# Substitutions in a nanobody against a bacterial I42 protease inhibitor

The target is a bacterial protein of the protease inhibitor I42 family.

Target sequence: MIDICLGERIRIRLPENATTGYRWAIDHVDQTLIETITTEPHYPSNAVGSGGEVEFIFQSKKIGSGEIALKHWRHWEGDSSITQRFLLHFNVRS

Starting nanobody, numbered sequentially: QVQLVESGGGLVQAGGSLRLSCTASGYSISELDVAWYRQAPGKERELVAAISRDGSTKYADSVKGRFTISRDNTKNTVSLQMDSLKPEDTAVYYCNAARDFFSKRVEVDFWGQGTQVTVSS

Predicted starting complex, target first:
Amino acid sequence: MIDICLGERIRIRLPENATTGYRWAIDHVDQTLIETITTEPHYPSNAVGSGGEVEFIFQSKKIGSGEIALKHWRHWEGDSSITQRFLLHFNVRS
Amino acid sequence: QVQLVESGGGLVQAGGSLRLSCTASGYSISELDVAWYRQAPGKERELVAAISRDGSTKYADSVKGRFTISRDNTKNTVSLQMDSLKPEDTAVYYCNAARDFFSKRVEVDFWGQGTQVTVSS
């Protein structure tokens, strides 16, 4: 559980190796409380060992409690391919 | 209510100096990692200098030796002293304050509105 003030952004950074075909994706967000912001991915320009990250950025827009659920999967293989989940509980206050 | 207010921008001749201030309300600055970013027209926003809660500092290569970031917890302020200014330092300067969780897996942040710095030749 994290507490945030209305107007703050939530940034979630997760390791990802795109060459495997596995990607992090949003499973569920409380869309009444937060808005997903699309940002350009930052590719490592010279990463040795190809350690990459993906970022998910959300803008708080309403007071309340909710959650963000992310999943690591191959979308074409469906939910049976999920290898990891990330769950964040949050509270937005004034 | 959470706010960051930047001040200290303006017009200055090359070789001159400016001091930017970022004052927080709603949080104690001692709980935050604070950074200055800048954005010139047609360019991406770039990190200029950062100061962590523990006092560690980081600078972009282009400003090392010329800029100094410092924190004053009693005034709830982070400052950027900018010396030996060059025309390429012209940009809008933004203050960003952040908190992290879960070994930096999650970061929560907010931005000030920015202050213009213009360095004439």
């Amino acid at each position: 559980m994290i507490d945030i003030c209305l107007g703050e952004r939530i940034r979630i950074r997760l390791p990802e190796n795109a060459t495997t075909g596995y990607r992090w994706a949003i499973d569920h967000v409380d869309q009444t409380l937060i808005e997903t912001i699309t940002t350009e991915p930052h590719y490592p320009s010279n990463a040795v060992g190809s350690g990459g990250e993906v970022e998910f950025i959300f803008q708080s827009k309403k007071i309340g409690s909710g959650e963000i659920a992310l999943k690591h999967w191959r979308h074409w293989e469906g939910d049976s391919s999920i290898t990891q989940r990330f769950l964040l509980h949050f509270n937005v206050r004034s | 209510q959470v706010q960051l207010v930047e001040s200290g921008g303006g017009l200055v001749q090359a070789g001159g100096s400016l001091r930017l201030s970022c004052t927080a309300s709603g949080y104690s600055i001692s709980e935050l990692d604070v950074a200055w970013y800048r954005q010139a027209p047609g360019k991406e926003r770039e990190l200029v200098a950062a100061i962590s809660r523990d006092g560690s500092t980081k600078y972009a290569d282009s400003v090392k030796g010329r800029f100094t970031i410092s924190r004053d917890n009693t005034k709830n302020t982070v400052s950027l002293q900018m010396d030996s200014l060059k025309p390429e330092d012209t940009a809008v300067y933004y203050c960003n304050a952040a908190r992290d969780f879960f070994s930096k897996r999650v970061e929560v942040d907010f931005w000030g509105q920015g202050t213009q710095v213009t360095v004439s030749s």

Structures and outcomes alike are computed rather than measured, with each effect drawn from comparing a model's predictions.

## Design 1: phenylalanine 110 to valine

The binder's Phe110, in CDR3, rests against target Glu8. What does a smaller side chain do?

Result: The design is more likely to bind, by the model, and becomes the template for further substitutions. Val110 only grazes target Gly7 and Glu8, and binder Val108 loses contact with target Ile10. These contacts do not explain the gain.

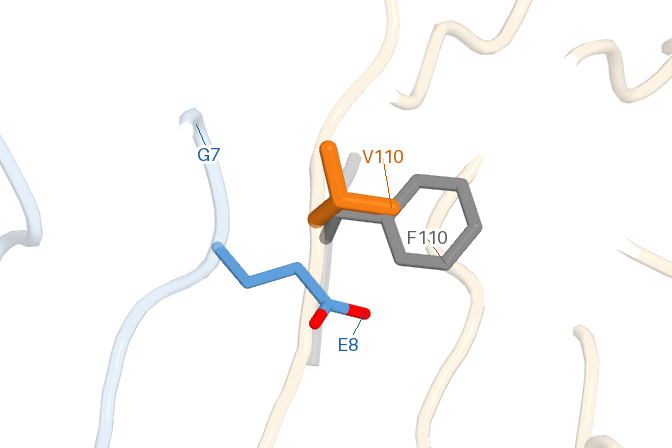
Phenylalanine 110 (gray) to valine (orange), with target Gly7 and Glu8 (blue). In every panel, a dashed line is a polar contact in that particular model; only those that persist from model to model count as bonds in the text.

## Design 2: aspartate 109 to leucine

In CDR3, Asp109 makes a backbone hydrogen bond and a salt bridge with target Arg9. How does uncharged leucine compare?

Result: Binding is less likely, by the model, so Asp109 stays. Leucine keeps the backbone bond and touches target Arg11, which may not repay the lost salt bridge.

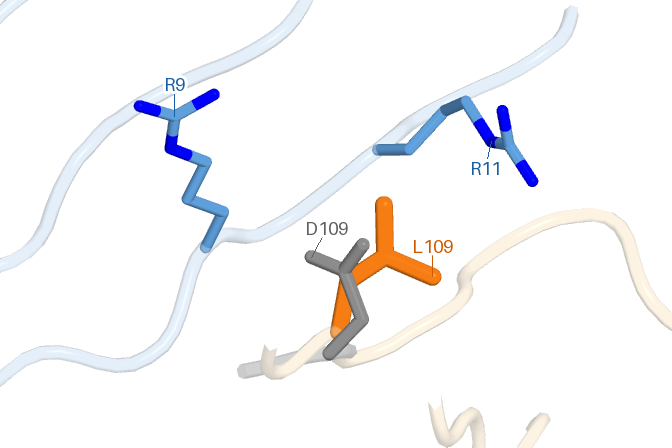
Aspartate 109 to leucine, with target Arg9 and Arg11.

## Design 3: arginine 99 to methionine

Arg99, in CDR3, hydrogen-bonds to the backbone of target Asp3 and forms a salt bridge with target Glu8. What happens with methionine?

Result: The model finds binding far less likely, and Arg99 stays. The binder cannot be placed reliably, perhaps because this acidic patch needs a positive partner.

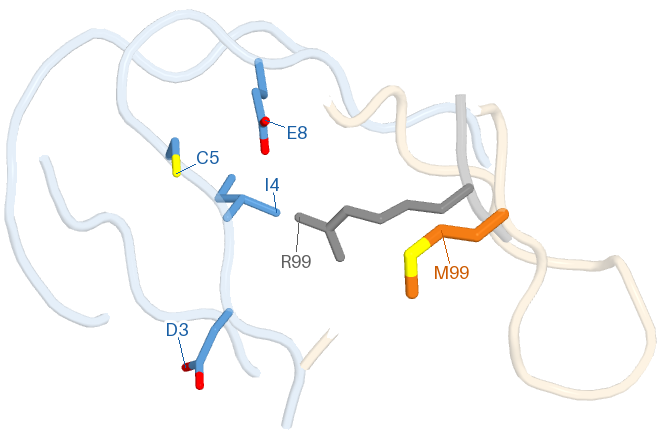
Arginine 99 to methionine, with target Asp3 and Glu8.

## Design 4: tyrosine 27 to arginine

Tyr27, in CDR1, hydrogen-bonds to target Glu8. What does a positive charge do here?

Result: By the model, this design is more likely to bind, and it becomes the template. Arg27 forms a salt bridge with Glu8, which probably outweighs repulsion from nearby target Arg93.

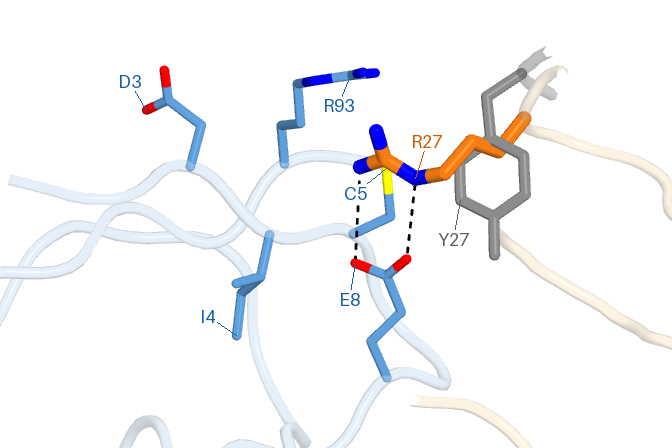
Tyrosine 27 to arginine, with target Glu8 and Arg93.

## Design 5: arginine 105 to lysine

Arg105, in CDR3, lies against target Phe86 and bonds to the backbone of target Arg13 through both backbone and side chain. How does lysine compare?

Result: The modelled chance of binding is about the same, and the template stands. Lys105 keeps only the bond between backbones, suggesting that the side-chain contacts add little.

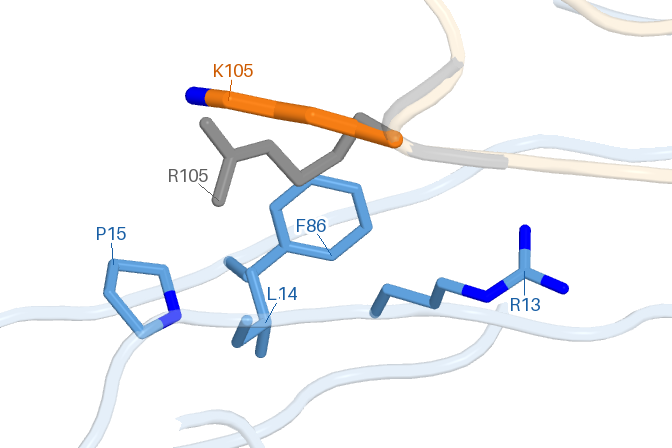
Arginine 105 to lysine, with target Arg13 and Phe86.

## Design 6: arginine 99 to glutamine, arginine 105 to lysine

Binder Arg99 engages target Asp3 and Glu8, while Arg105 meets target Arg13 and Phe86. What if both change?

Result: This pair is far less likely to bind, by the model, and is dropped. Gln99 only brushes Asp3, while Lys105 keeps its backbone bond. Since Lys105 alone made little difference, the lost charge at 99 is the likely cause.

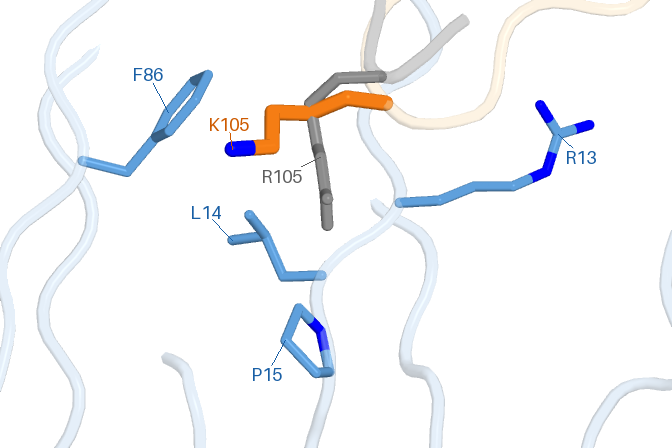
Arginine 105 to lysine, with target Arg13 and Phe86.

## Design 7: valine 106 to proline, valine 108 to threonine

In CDR3, Val106 sits against target Phe86 and Leu88, and Val108 against target Ile4 and Glu8. What follows from replacing both?

Result: Predicted binding becomes far less likely, so both valines stay. No dependable arrangement emerges. Proline may distort the backbone pairing, and threonine may be too polar, but their effects cannot be separated.

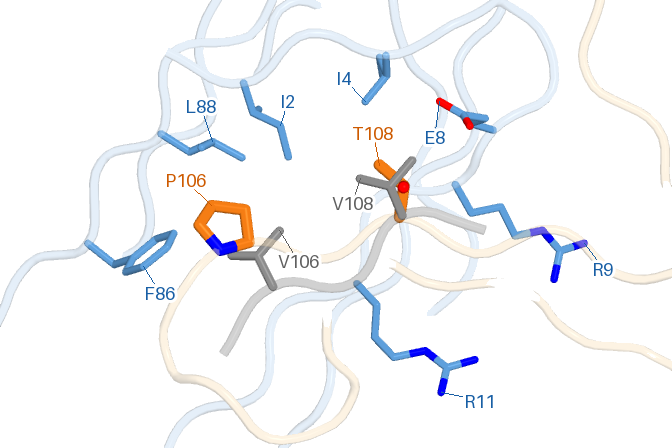
Valine 106 to proline and valine 108 to threonine, with target Ile4, Glu8, Phe86 and Leu88.

## Design 8: phenylalanine 101 to tyrosine, aspartate 109 to phenylalanine

Phe101, in CDR3, touches target Ile2. Binder Asp109 pairs with the backbone of target Arg9 and, in this template, forms a salt bridge with target Arg11. How does the combination fare?

Result: The model makes binding more likely, and both substitutions enter the template. Tyr101 still touches Ile2. Phe109 keeps the backbone bond and lies against both arginines, while binder Glu107 loses its salt bridge with target Arg13. Aromatic rings often suit arginine, but neither substitution can take sole credit.

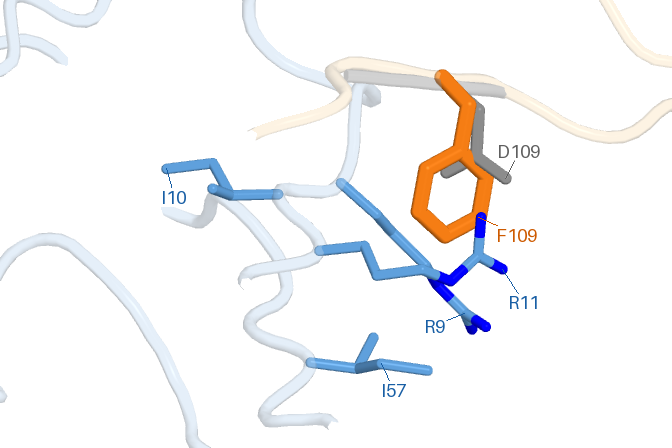
Aspartate 109 to phenylalanine, with target Arg9 and Arg11.

## Design 9: phenylalanine 109 to tyrosine

Binder Phe109 lies against target Arg9 and Arg11. What does adding a hydroxyl do?

Result: Binding is about as likely, by the model, and Phe109 stays. Tyrosine keeps those contacts and adds hydrogen bonds to target Arg11 and Glu40, which may merely replace bonds to water.

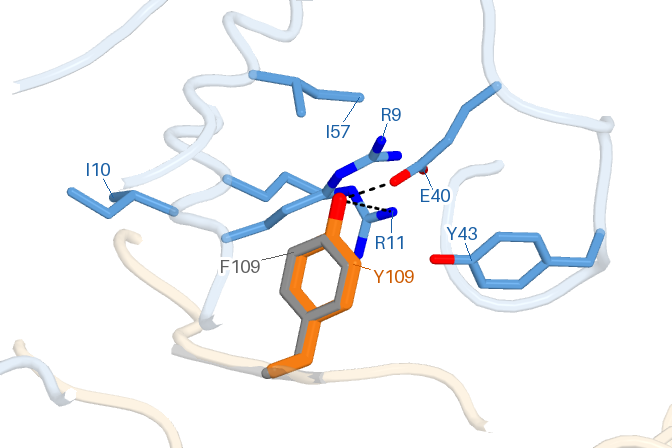
Phenylalanine 109 to tyrosine, with target Arg9, Arg11 and Glu40.

## Design 10: valine 106 to aspartate

Binder Val106 contacts target Phe86 and Leu88. How does an acidic residue fare there?

Result: By the model, the design is far less likely to bind, and it is discarded. The binder has no trustworthy placement, plausibly because burying a charge against hydrophobic residues is costly.

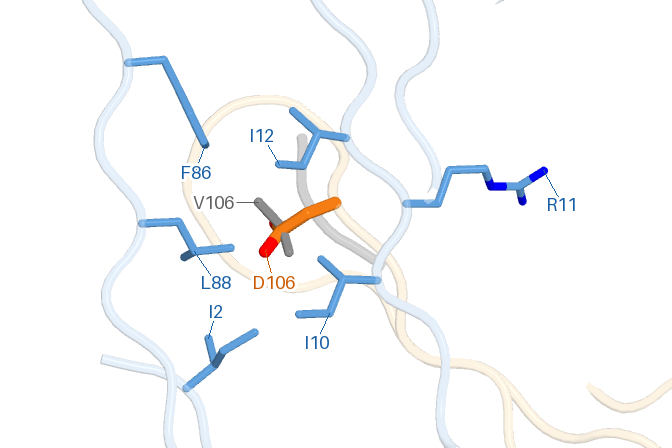
Valine 106 to aspartate, with target Phe86 and Leu88.

## Design 11: glycine 26 to tryptophan

Gly26, in CDR1, scarcely reaches target Cys5. What does a large ring change?

Result: The predicted likelihood of binding holds level, and Gly26 stays. Trp26 touches Cys5 and hydrogen-bonds to target Glu8. However, binder Arg27 loses its salt bridge and binder Val2 its backbone bond to target Leu6, so gains and losses may cancel.

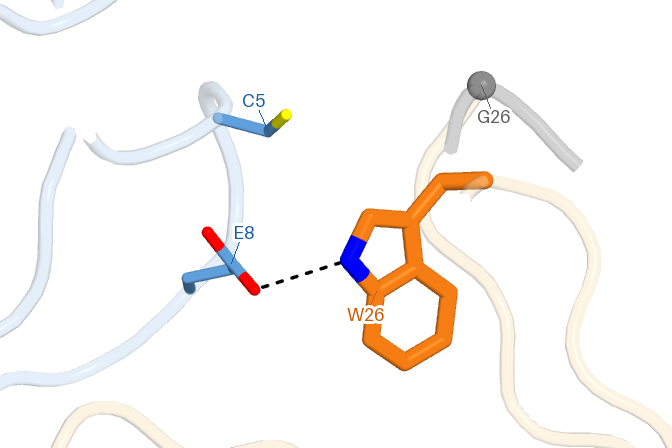
Glycine 26 to tryptophan, with target Cys5 and Glu8.

## Design 12: arginine 105 to histidine

Besides pairing with target Arg13, binder Arg105 now touches target Pro15 and forms a salt bridge with target Glu53. How does histidine compare?

Result: The model sees little change in the chance of binding, and Arg105 stays. His105 loses Pro15 and Glu53 but still bonds to the Arg13 backbone, again suggesting that this pairing matters most.

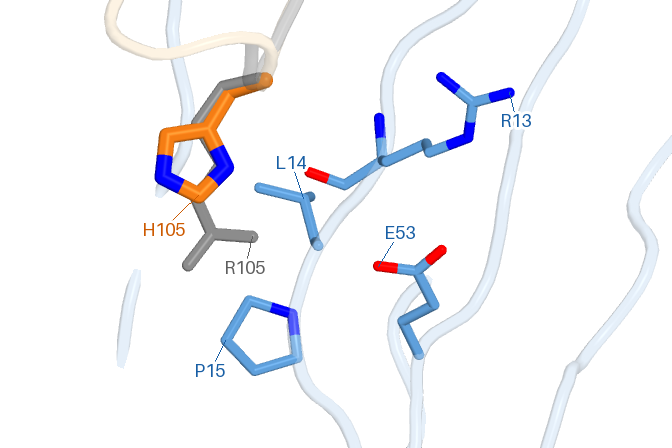
Arginine 105 to histidine, with target Arg13, Pro15 and Glu53.

## Design 13: arginine 99 to lysine

Binder Arg99 still bonds to target Asp3 and Glu8. What happens with another positive residue?

Result: The design is about equally likely to bind, by the model, and the template stands. Lys99 makes no lasting target contact. Given the methionine and glutamine results, nearby positive charge may matter more than exact bonds.

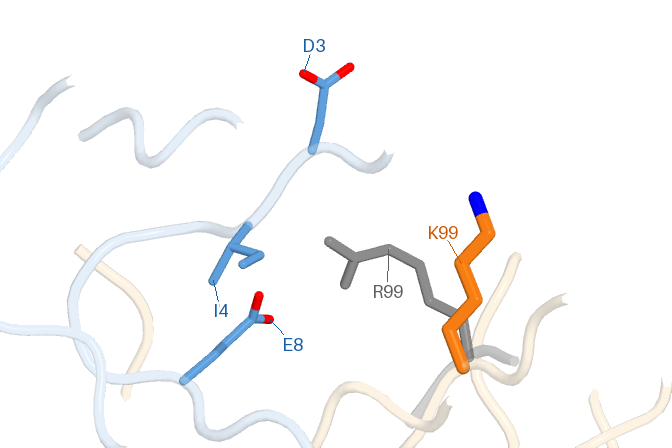
Arginine 99 to lysine, with target Asp3 and Glu8.

## Design 14: phenylalanine 109 to tryptophan

Binder Phe109 rests on target Arg9 and Arg11. How does a larger aromatic fare?

Result: Binding becomes less likely, by the model, so Phe109 stays. Trp109 additionally reaches target Ile10 and Ile57. Elsewhere the binder gains contacts with target Tyr43 and Ser94, but its Val2 loses the bond to target Leu6. The bulk may shift the binder unfavorably.

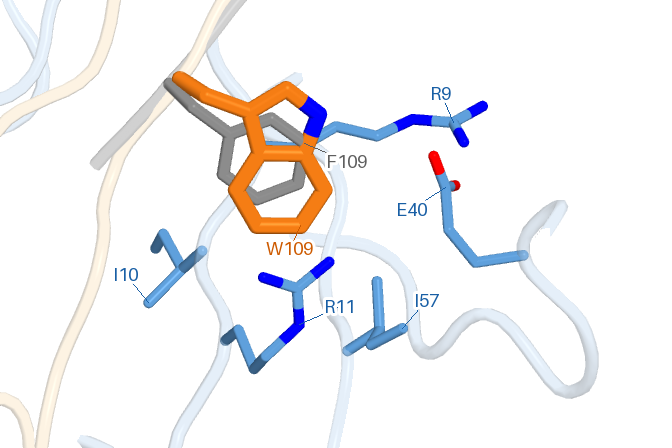
Phenylalanine 109 to tryptophan, with target Arg9, Ile10, Arg11 and Ile57.

## Design 15: arginine 99 to glycine, phenylalanine 102 to leucine

In CDR3, Arg99 engages target Asp3 and Glu8, and Phe102 touches target Ile2 and Leu88. What if both shrink?

Result: The model rates this design less likely to bind, and neither substitution is kept. Gly99 has no stable contact, and Leu102 meets target Phe86 instead. Lost charge, altered packing or both could be responsible.

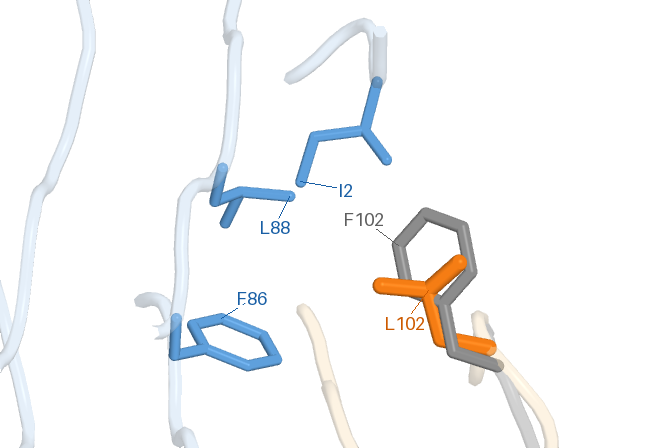
Phenylalanine 102 to leucine, with target Ile2, Phe86 and Leu88.

## Design 16: valine 108 to tryptophan

Binder Val108 sits against target Ile4 and Glu8. What does more bulk do?

Result: Binding is far less likely, by the model, and Val108 stays. Trp108 touches the same residues, but binder Arg99 loses its bonds to target Asp3 and Glu8, probably crowded out by the ring.

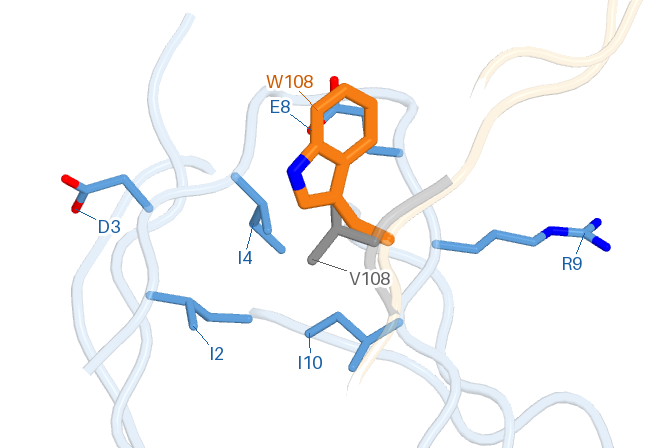
Valine 108 to tryptophan, with target Asp3, Ile4 and Glu8.

## What this target wants

Design 8 is the best overall and, by the model, far more likely to bind than the start. It carries tyrosine 27 to arginine, phenylalanine 101 to tyrosine, aspartate 109 to phenylalanine and phenylalanine 110 to valine.

Final sequence: QVQLVESGGGLVQAGGSLRLSCTASGRSISELDVAWYRQAPGKERELVAAISRDGSTKYADSVKGRFTISRDNTKNTVSLQMDSLKPEDTAVYYCNAARDYFSKRVEVFVWGQGTQVTVSS

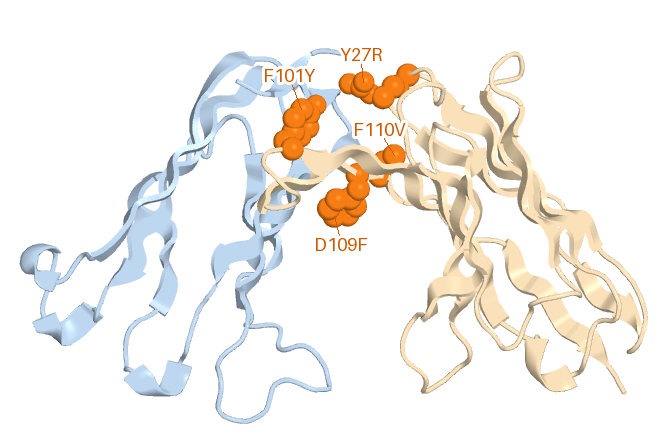
The final complex, with the target pale blue, the binder pale orange and the substituted side chains as orange spheres.

The predictions favor a CDR3 whose backbone at 105, 107 and 109 pairs with the target strand at Arg13, Arg11 and Arg9. They favor positive residues at binder positions 27 and 99, near target Glu8, and valines at 106, 108 and 110. In the best design, aromatic residues at 101 and 102 cover target Ile2. Phenylalanine or tyrosine suits 109, against the target's arginines, while 105 accepts arginine, lysine or histidine.

The predictions disfavor a neutral residue at 99, aspartate at 106, proline at 106 combined with threonine at 108, tryptophan at 108, and leucine or tryptophan at 109. Extra contacts alone do not make predicted binding more likely, especially when they displace existing bonds.